User: The target is the C4-dicarboxylate transport transcriptional regulatory protein DctD from Burkholderiaceae, and the binder is a nanobody. How does the starting design sit on it?

Target: MDDKRELIVIVEDDSGLRRAVERLLRLSGFRTRSFHSAEDSNVFEFASEARCLVIDVQLPGISGPAFYGTLHLPRPPAVFMTAYDGVRMRRAIENAGAHTVLTKPFLGDALIKEILKATGSPH

Starting nanobody: QVQLVESGGGLVQAGGSLRLSCAASGFTLSDAQMGWYRQAPGKQRELVAAITLLGKANYGDSVKGRFTISRGNAKNTVYLQMNSLSVEDTAVYYCARLIFILRRGRVSIKPEYWGQGTQVTVSS

Expert: It leans mainly on two loops. In CDR3, Phe100, Leu102 and Val107 gather around the target's Leu24, while the loop's backbone hydrogen-bonds to the target's Gly16, Gly108 and Asp109. In CDR2, Thr52 and Lys56 hydrogen-bond to the target's backbone at Ser28 and Arg26 respectively, and Leu53 and Leu54 cover a patch that includes the target's Phe30, Ile112 and Leu116. Numbering runs sequentially along each chain, without an antibody scheme. All structures and binding effects here are computed predictions, not measurements.

User: The binder's Phe100 rests against the target's Leu24, with backbone hydrogen bonds to Gly108 and Asp109. What does Phe100Leu do?

Expert: This variant is expected to be a much weaker binder, so the start remains the working design. It cannot be placed reliably on the target. Leucine is smaller than phenylalanine, but there are no dependable contacts to show why that matters in this sequence.

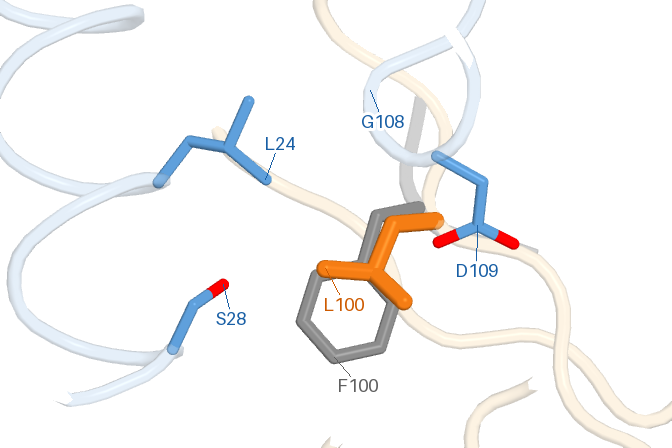
Phe100Leu, with the old side chain in gray, the new one in orange, and the target's Leu24, Ser28, Gly108 and Asp109 in blue. Each close-up shows one of several predicted models, with close polar atoms joined by dashes; only those that persist from model to model count as bonds in the text.

User: The binder's Gly105 shares a backbone hydrogen bond with the target's Gly16. What about Gly105Tyr?

Expert: The mutation is predicted to be very harmful, and no convincing binding arrangement emerges. Glycine needs little room and allows unusual backbone angles, so a bulky ring may crowd the target or distort the loop.

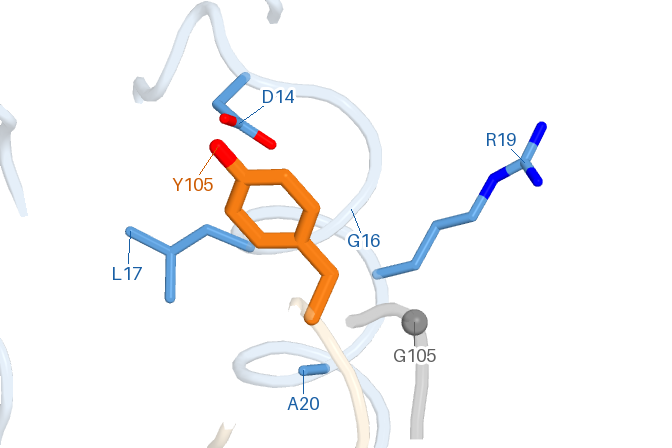
Gly105Tyr laid onto the earlier design's pose, near the target's Gly16, Arg19 and Ala20.

User: Next door, Arg106 only grazes the target's Ala20 and Arg23. How does Arg106Asp fare?

Expert: It is predicted to be helpful and joins the working design. Asp106 forms a salt bridge with the target's Arg23. The likely benefit is that two neighbouring positive charges give way to an attracting pair.

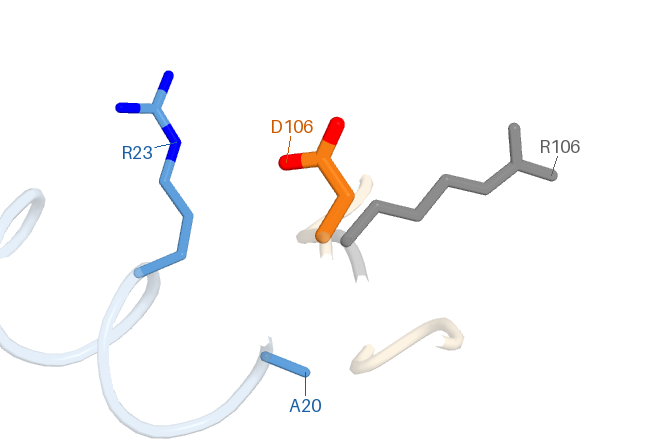
Arg106Asp beside the target's Ala20 and Arg23.

User: Back at the binder's Gly105, with its backbone bond to the target's Gly16, what does Gly105Leu give?

Expert: A much weaker binder is expected. The hydrogen bond survives, Leu105 presses against the target's Gly16, and the binder's Leu102 reaches the target's Val21, so the contacts alone do not explain the loss. Together with the tyrosine result, it suggests a need for glycine's small size or backbone freedom.

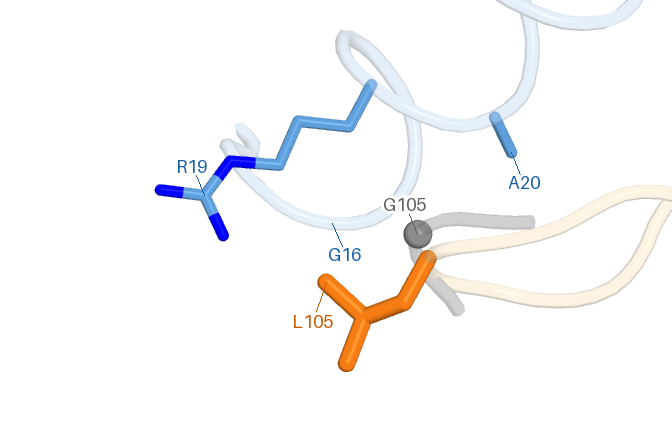
Gly105Leu with the target's Gly16, Arg19 and Ala20.

User: In the working design, Leu102 nestles among the target's Ala20, Leu24 and Phe106. What happens with Leu102Tyr?

Expert: That is predicted to be strongly harmful, leaving the nanobody's placement uncertain. Tyrosine brings a rigid ring and a polar hydroxyl to a nonpolar site that may lack room for them.

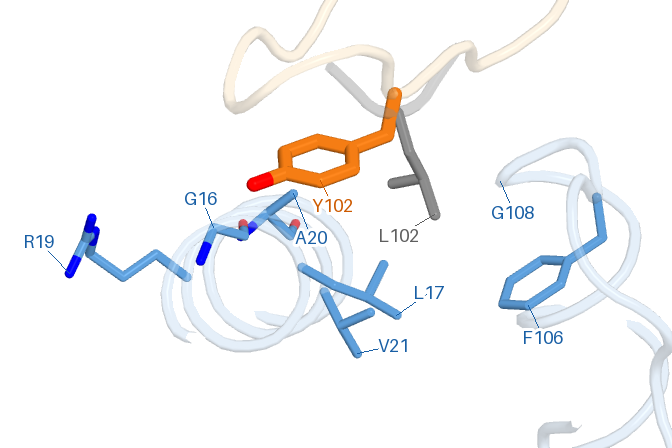
Leu102Tyr overlaid on the earlier design's pose, among the target's Ala20, Val21, Phe106 and Gly108.

User: The binder's Phe100 still touches the target's Leu24 and bonds to Gly108 and Asp109. What does Phe100Leu do with Asp106 present?

Expert: Here the variant is expected to be a stronger binder, and it becomes the working design. Leu100 keeps both backbone hydrogen bonds and fits against the target's Gly108 and Asp109 as well as Leu24, though the binder's Lys56 loses contact with the target's Ser28. Only Arg106Asp separates this from the earlier Phe100Leu variant. Perhaps its salt bridge steadies CDR3 enough for the smaller side chain to settle in. A mutation's predicted effect can depend on the rest of the loop.

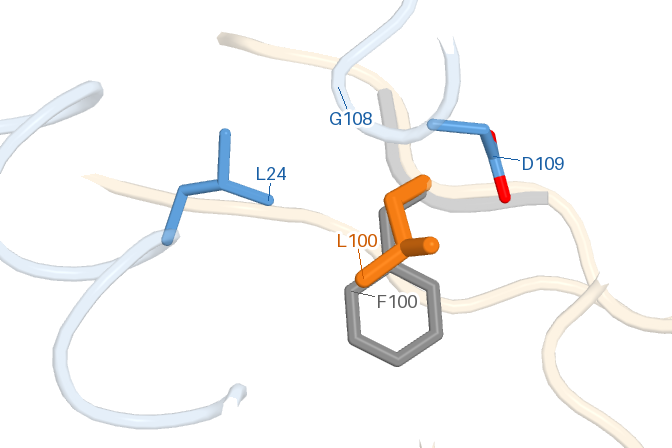
Phe100Leu beside the target's Leu24, Gly108 and Asp109.

User: What about Leu102Phe, where the leucine still meets the target's Ala20, Leu24 and Phe106?

Expert: It is predicted to be very harmful, with no trustworthy placement on the target. Phenylalanine is as nonpolar as leucine, which points to size or shape as the difficulty.

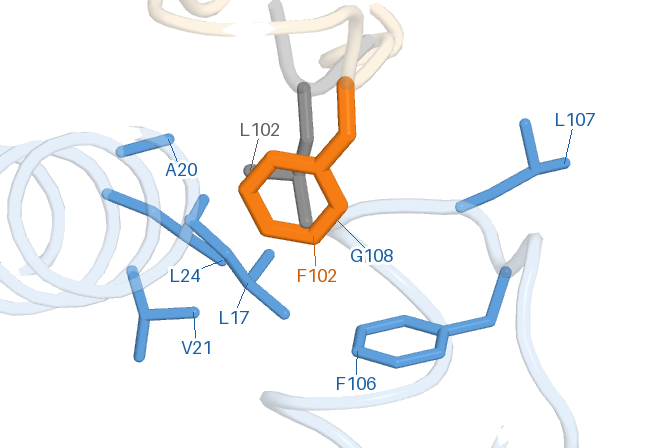
Leu102Phe among the target's Ala20, Val21, Leu24 and Phe106.

User: And Leu102Tyr, starting from those same contacts, now that the binder carries Leu100?

Expert: Once more, a far weaker binder is expected, and its position is unresolved. Shrinking the binder's residue 100 apparently does nothing to accommodate a ring at 102.

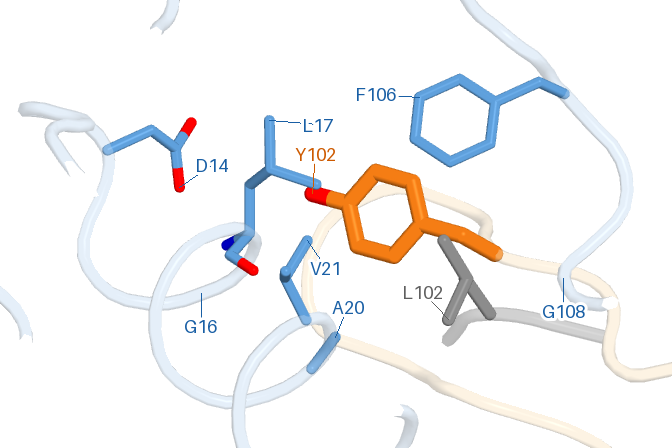
Leu102Tyr near the target's Leu17, Ala20, Val21 and Phe106.

User: In CDR1, Gln33 just brushes the target's Asp109. What does Gln33His do?

Expert: The mutation is predicted to be harmful. His33 makes only glancing contact with the target's Asp109 and Ile112. The binder's Lys56 and Val107 gain contacts with the target's Gly29 and Leu27 respectively. However, its Asp31 no longer lies against the target's Lys113, and its Leu100 loses both close packing with Gly108 and the hydrogen bond to Asp109. Those losses plausibly outweigh the gains.

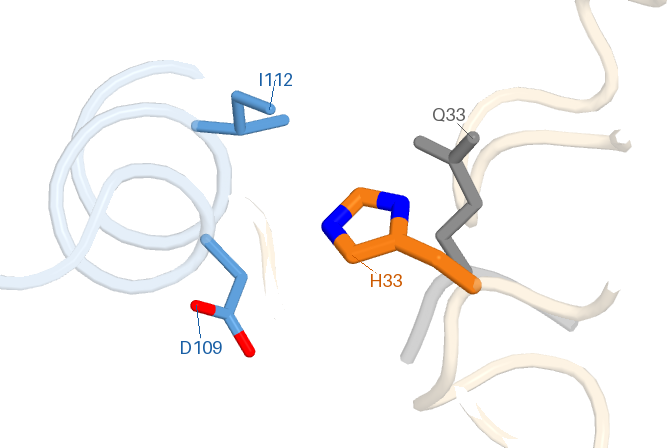
Gln33His with the target's Asp109 and Ile112.

User: The binder's Val107 lies against the target's Arg23 and Leu24. How does Val107Tyr compare?

Expert: It is expected to be a much weaker binder. Tyr107 keeps both contacts and adds the target's Leu27. The binder's Leu102 also gains the target's Val21 and Gly108, and its Gly105 backbone bonds to the target's Arg19, while its Asp31 loses packing against Lys113. These changes do not readily explain so large a drop, though fitting the ring may strain the loop.

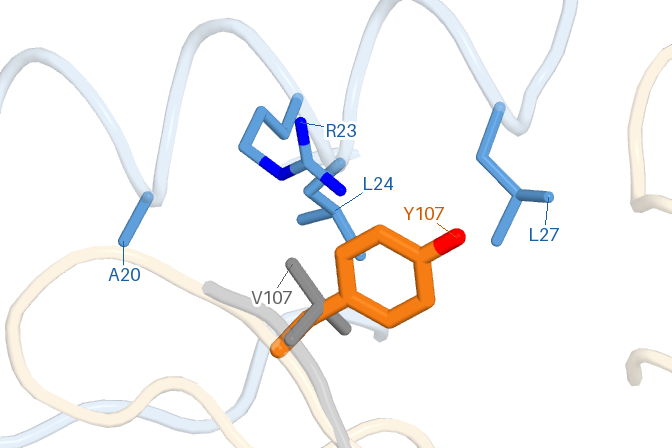
Val107Tyr beside the target's Arg23, Leu24 and Leu27.

User: What if Leu102Arg replaces the leucine that sits among the target's Ala20, Leu24 and Phe106?

Expert: This is predicted to be severely harmful, and no reliable complex results. Burying a long, charged side chain among nonpolar groups probably costs too much.

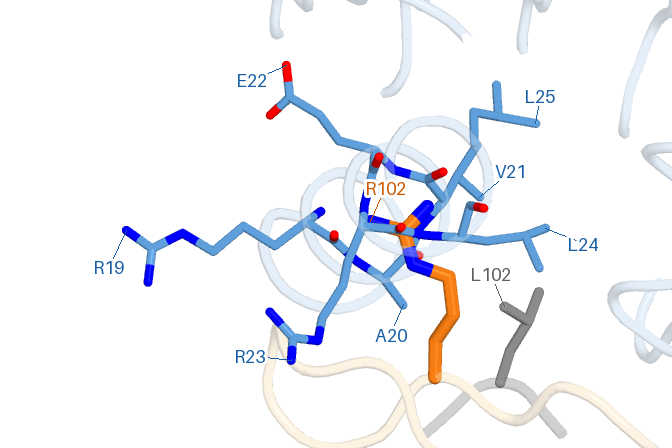
Leu102Arg superimposed on the earlier design's pose, near the target's Ala20, Val21 and Leu24.

User: How about Val107Gln, at the binder's contact with the target's Arg23 and Leu24?

Expert: The variant is expected to be a far weaker binder, with no well-defined position. Glutamine is longer and more polar than valine, and likely makes a poor partner for the target's Leu24.

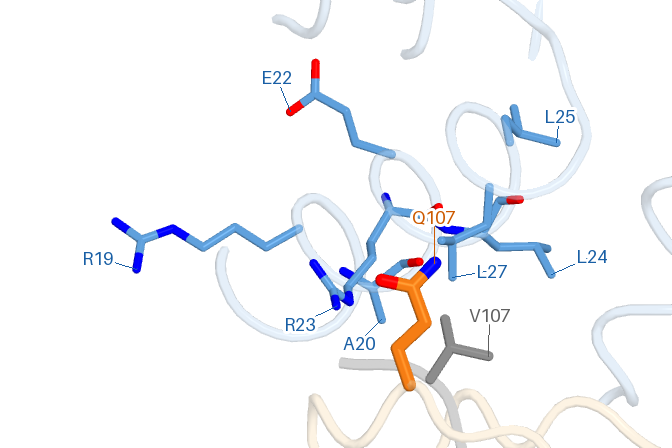
Val107Gln laid onto the earlier design's pose, by the target's Arg23, Leu24 and Leu27.

User: In CDR2, Leu53 touches the target's Ile112. What does Leu53Met bring?

Expert: It is predicted to be helpful, and the working design takes it on. Met53 keeps the target's Ile112 and also reaches Asp109. Elsewhere, the binder's Leu102 gains contact with the target's Gly108, while its Ser30 parts from the target's His123. Methionine's longer, flexible chain may follow this helix surface more closely while remaining nonpolar.

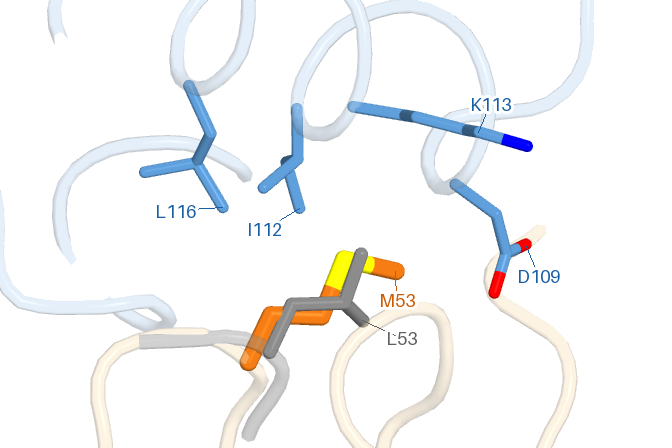
Leu53Met with the target's Asp109, Ile112, Lys113 and Leu116.

User: Asp31 in CDR1 lies against the target's Lys113 and forms a salt bridge with it. What about Asp31Lys?

Expert: A much weaker binder is expected. The salt bridge disappears, Lys31 hardly meets the target's Lys113, and the binder's Leu100 loses packing with Gly108. The binder's Met53 and Val107 gain the target's Lys113 and Leu27 respectively, and its Lys56 bonds to the target's Arg26 backbone. Those gains probably cannot offset turning a charge attraction into a repulsion.

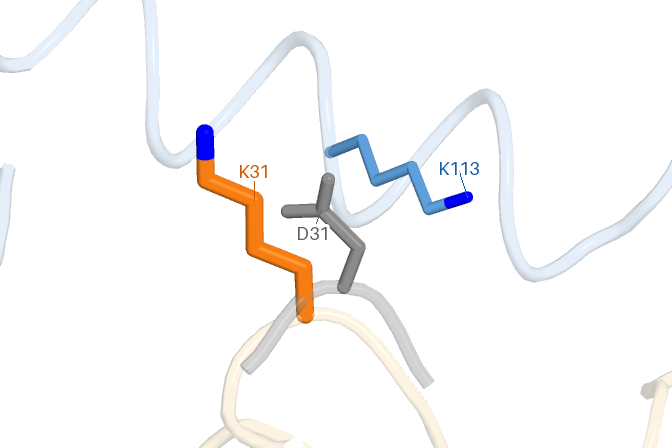
Asp31Lys beside the target's Lys113.

User: The binder's Val107 still contacts the target's Arg23 and Leu24. What does Val107Asp do?

Expert: It is predicted to be highly harmful, and the nanobody finds no dependable placement. Although the target's Arg23 offers a positive charge nearby, aspartate would also face the nonpolar Leu24. With the tyrosine and glutamine results, this suggests a position suited to a compact, nonpolar side chain.

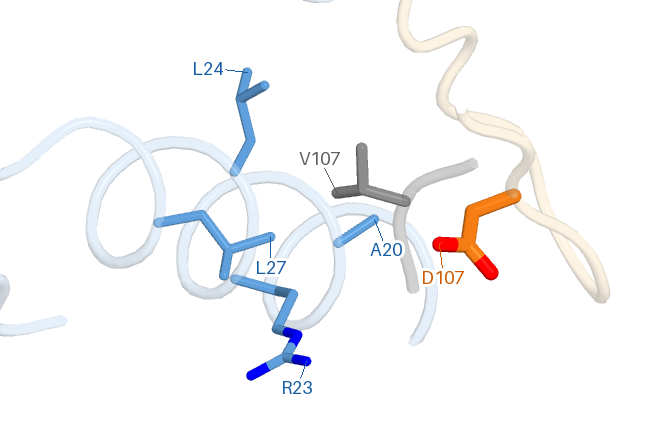
Val107Asp overlaid on the earlier design's pose, near the target's Ala20, Arg23 and Leu24.

User: Ile99 in CDR3 leans on the target's Leu107. How does Ile99Tyr fare?

Expert: That variant is expected to be a weaker binder, so isoleucine stays. Tyr99 still touches the target's Leu107, and the binder's Ser30 gains packing and a hydrogen bond with the target's His123, but its Leu102 loses the target's Gly108. The larger ring may nudge CDR3 out of its closest fit.

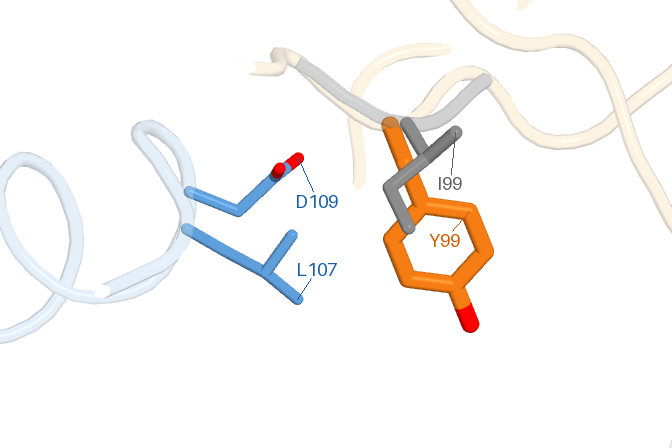
Ile99Tyr with the target's Leu107 and Asp109.

User: Which design comes out best overall?

Expert: The one carrying Leu53Met, Phe100Leu and Arg106Asp. It is expected to be a much stronger binder than the start, and its interface is modelled with confidence.

Final nanobody: QVQLVESGGGLVQAGGSLRLSCAASGFTLSDAQMGWYRQAPGKQRELVAAITMLGKANYGDSVKGRFTISRGNAKNTVYLQMNSLSVEDTAVYYCARLILILRRGDVSIKPEYWGQGTQVTVSS

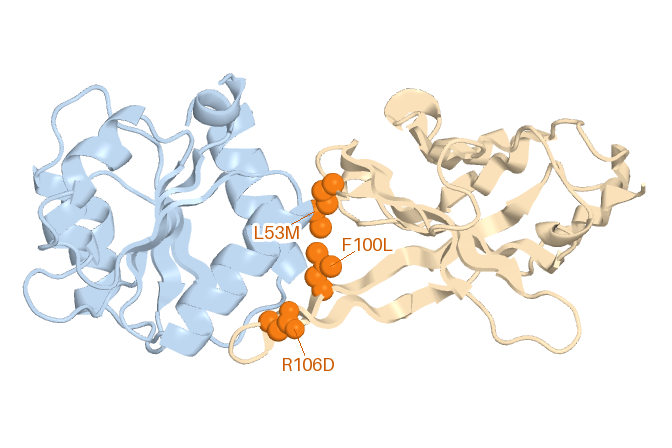
The whole final complex, with the target pale blue, the binder pale orange, and the side chains changed by Leu53Met, Phe100Leu and Arg106Asp as orange spheres.

User: So what does this target want from a binder?

Expert: The predictions favor nonpolar, non-aromatic side chains at the core of the CDR3 contact. Leu100, Leu102 and Val107 surround the target's Leu24, and Ile99 meets the target's Leu107, although leucine at 100 is favored only in the variant with Asp106. Backbone hydrogen bonds from the binder's Leu100 and Gly105 secure the loop. In CDR2, flexible Met53 suits the surface around the target's Ile112, supported by the unvaried Thr52 and Leu54.

Around that core, the predictions favor complementary charges: the binder's Asp31 with the target's Lys113, and its Asp106 with the target's Arg23. The binder's Arg104 also pairs with the target's Asp14, though no variant tests it.

In the binder, they argue against rings at 99, 102 and 107, arginine at 102, polar or charged groups at 107, bulk in place of Gly105, histidine at 33 and a positive charge at 31. Added contacts alone are a poor guide, since the predictions favor side chains whose size and charge match their own patch of the target.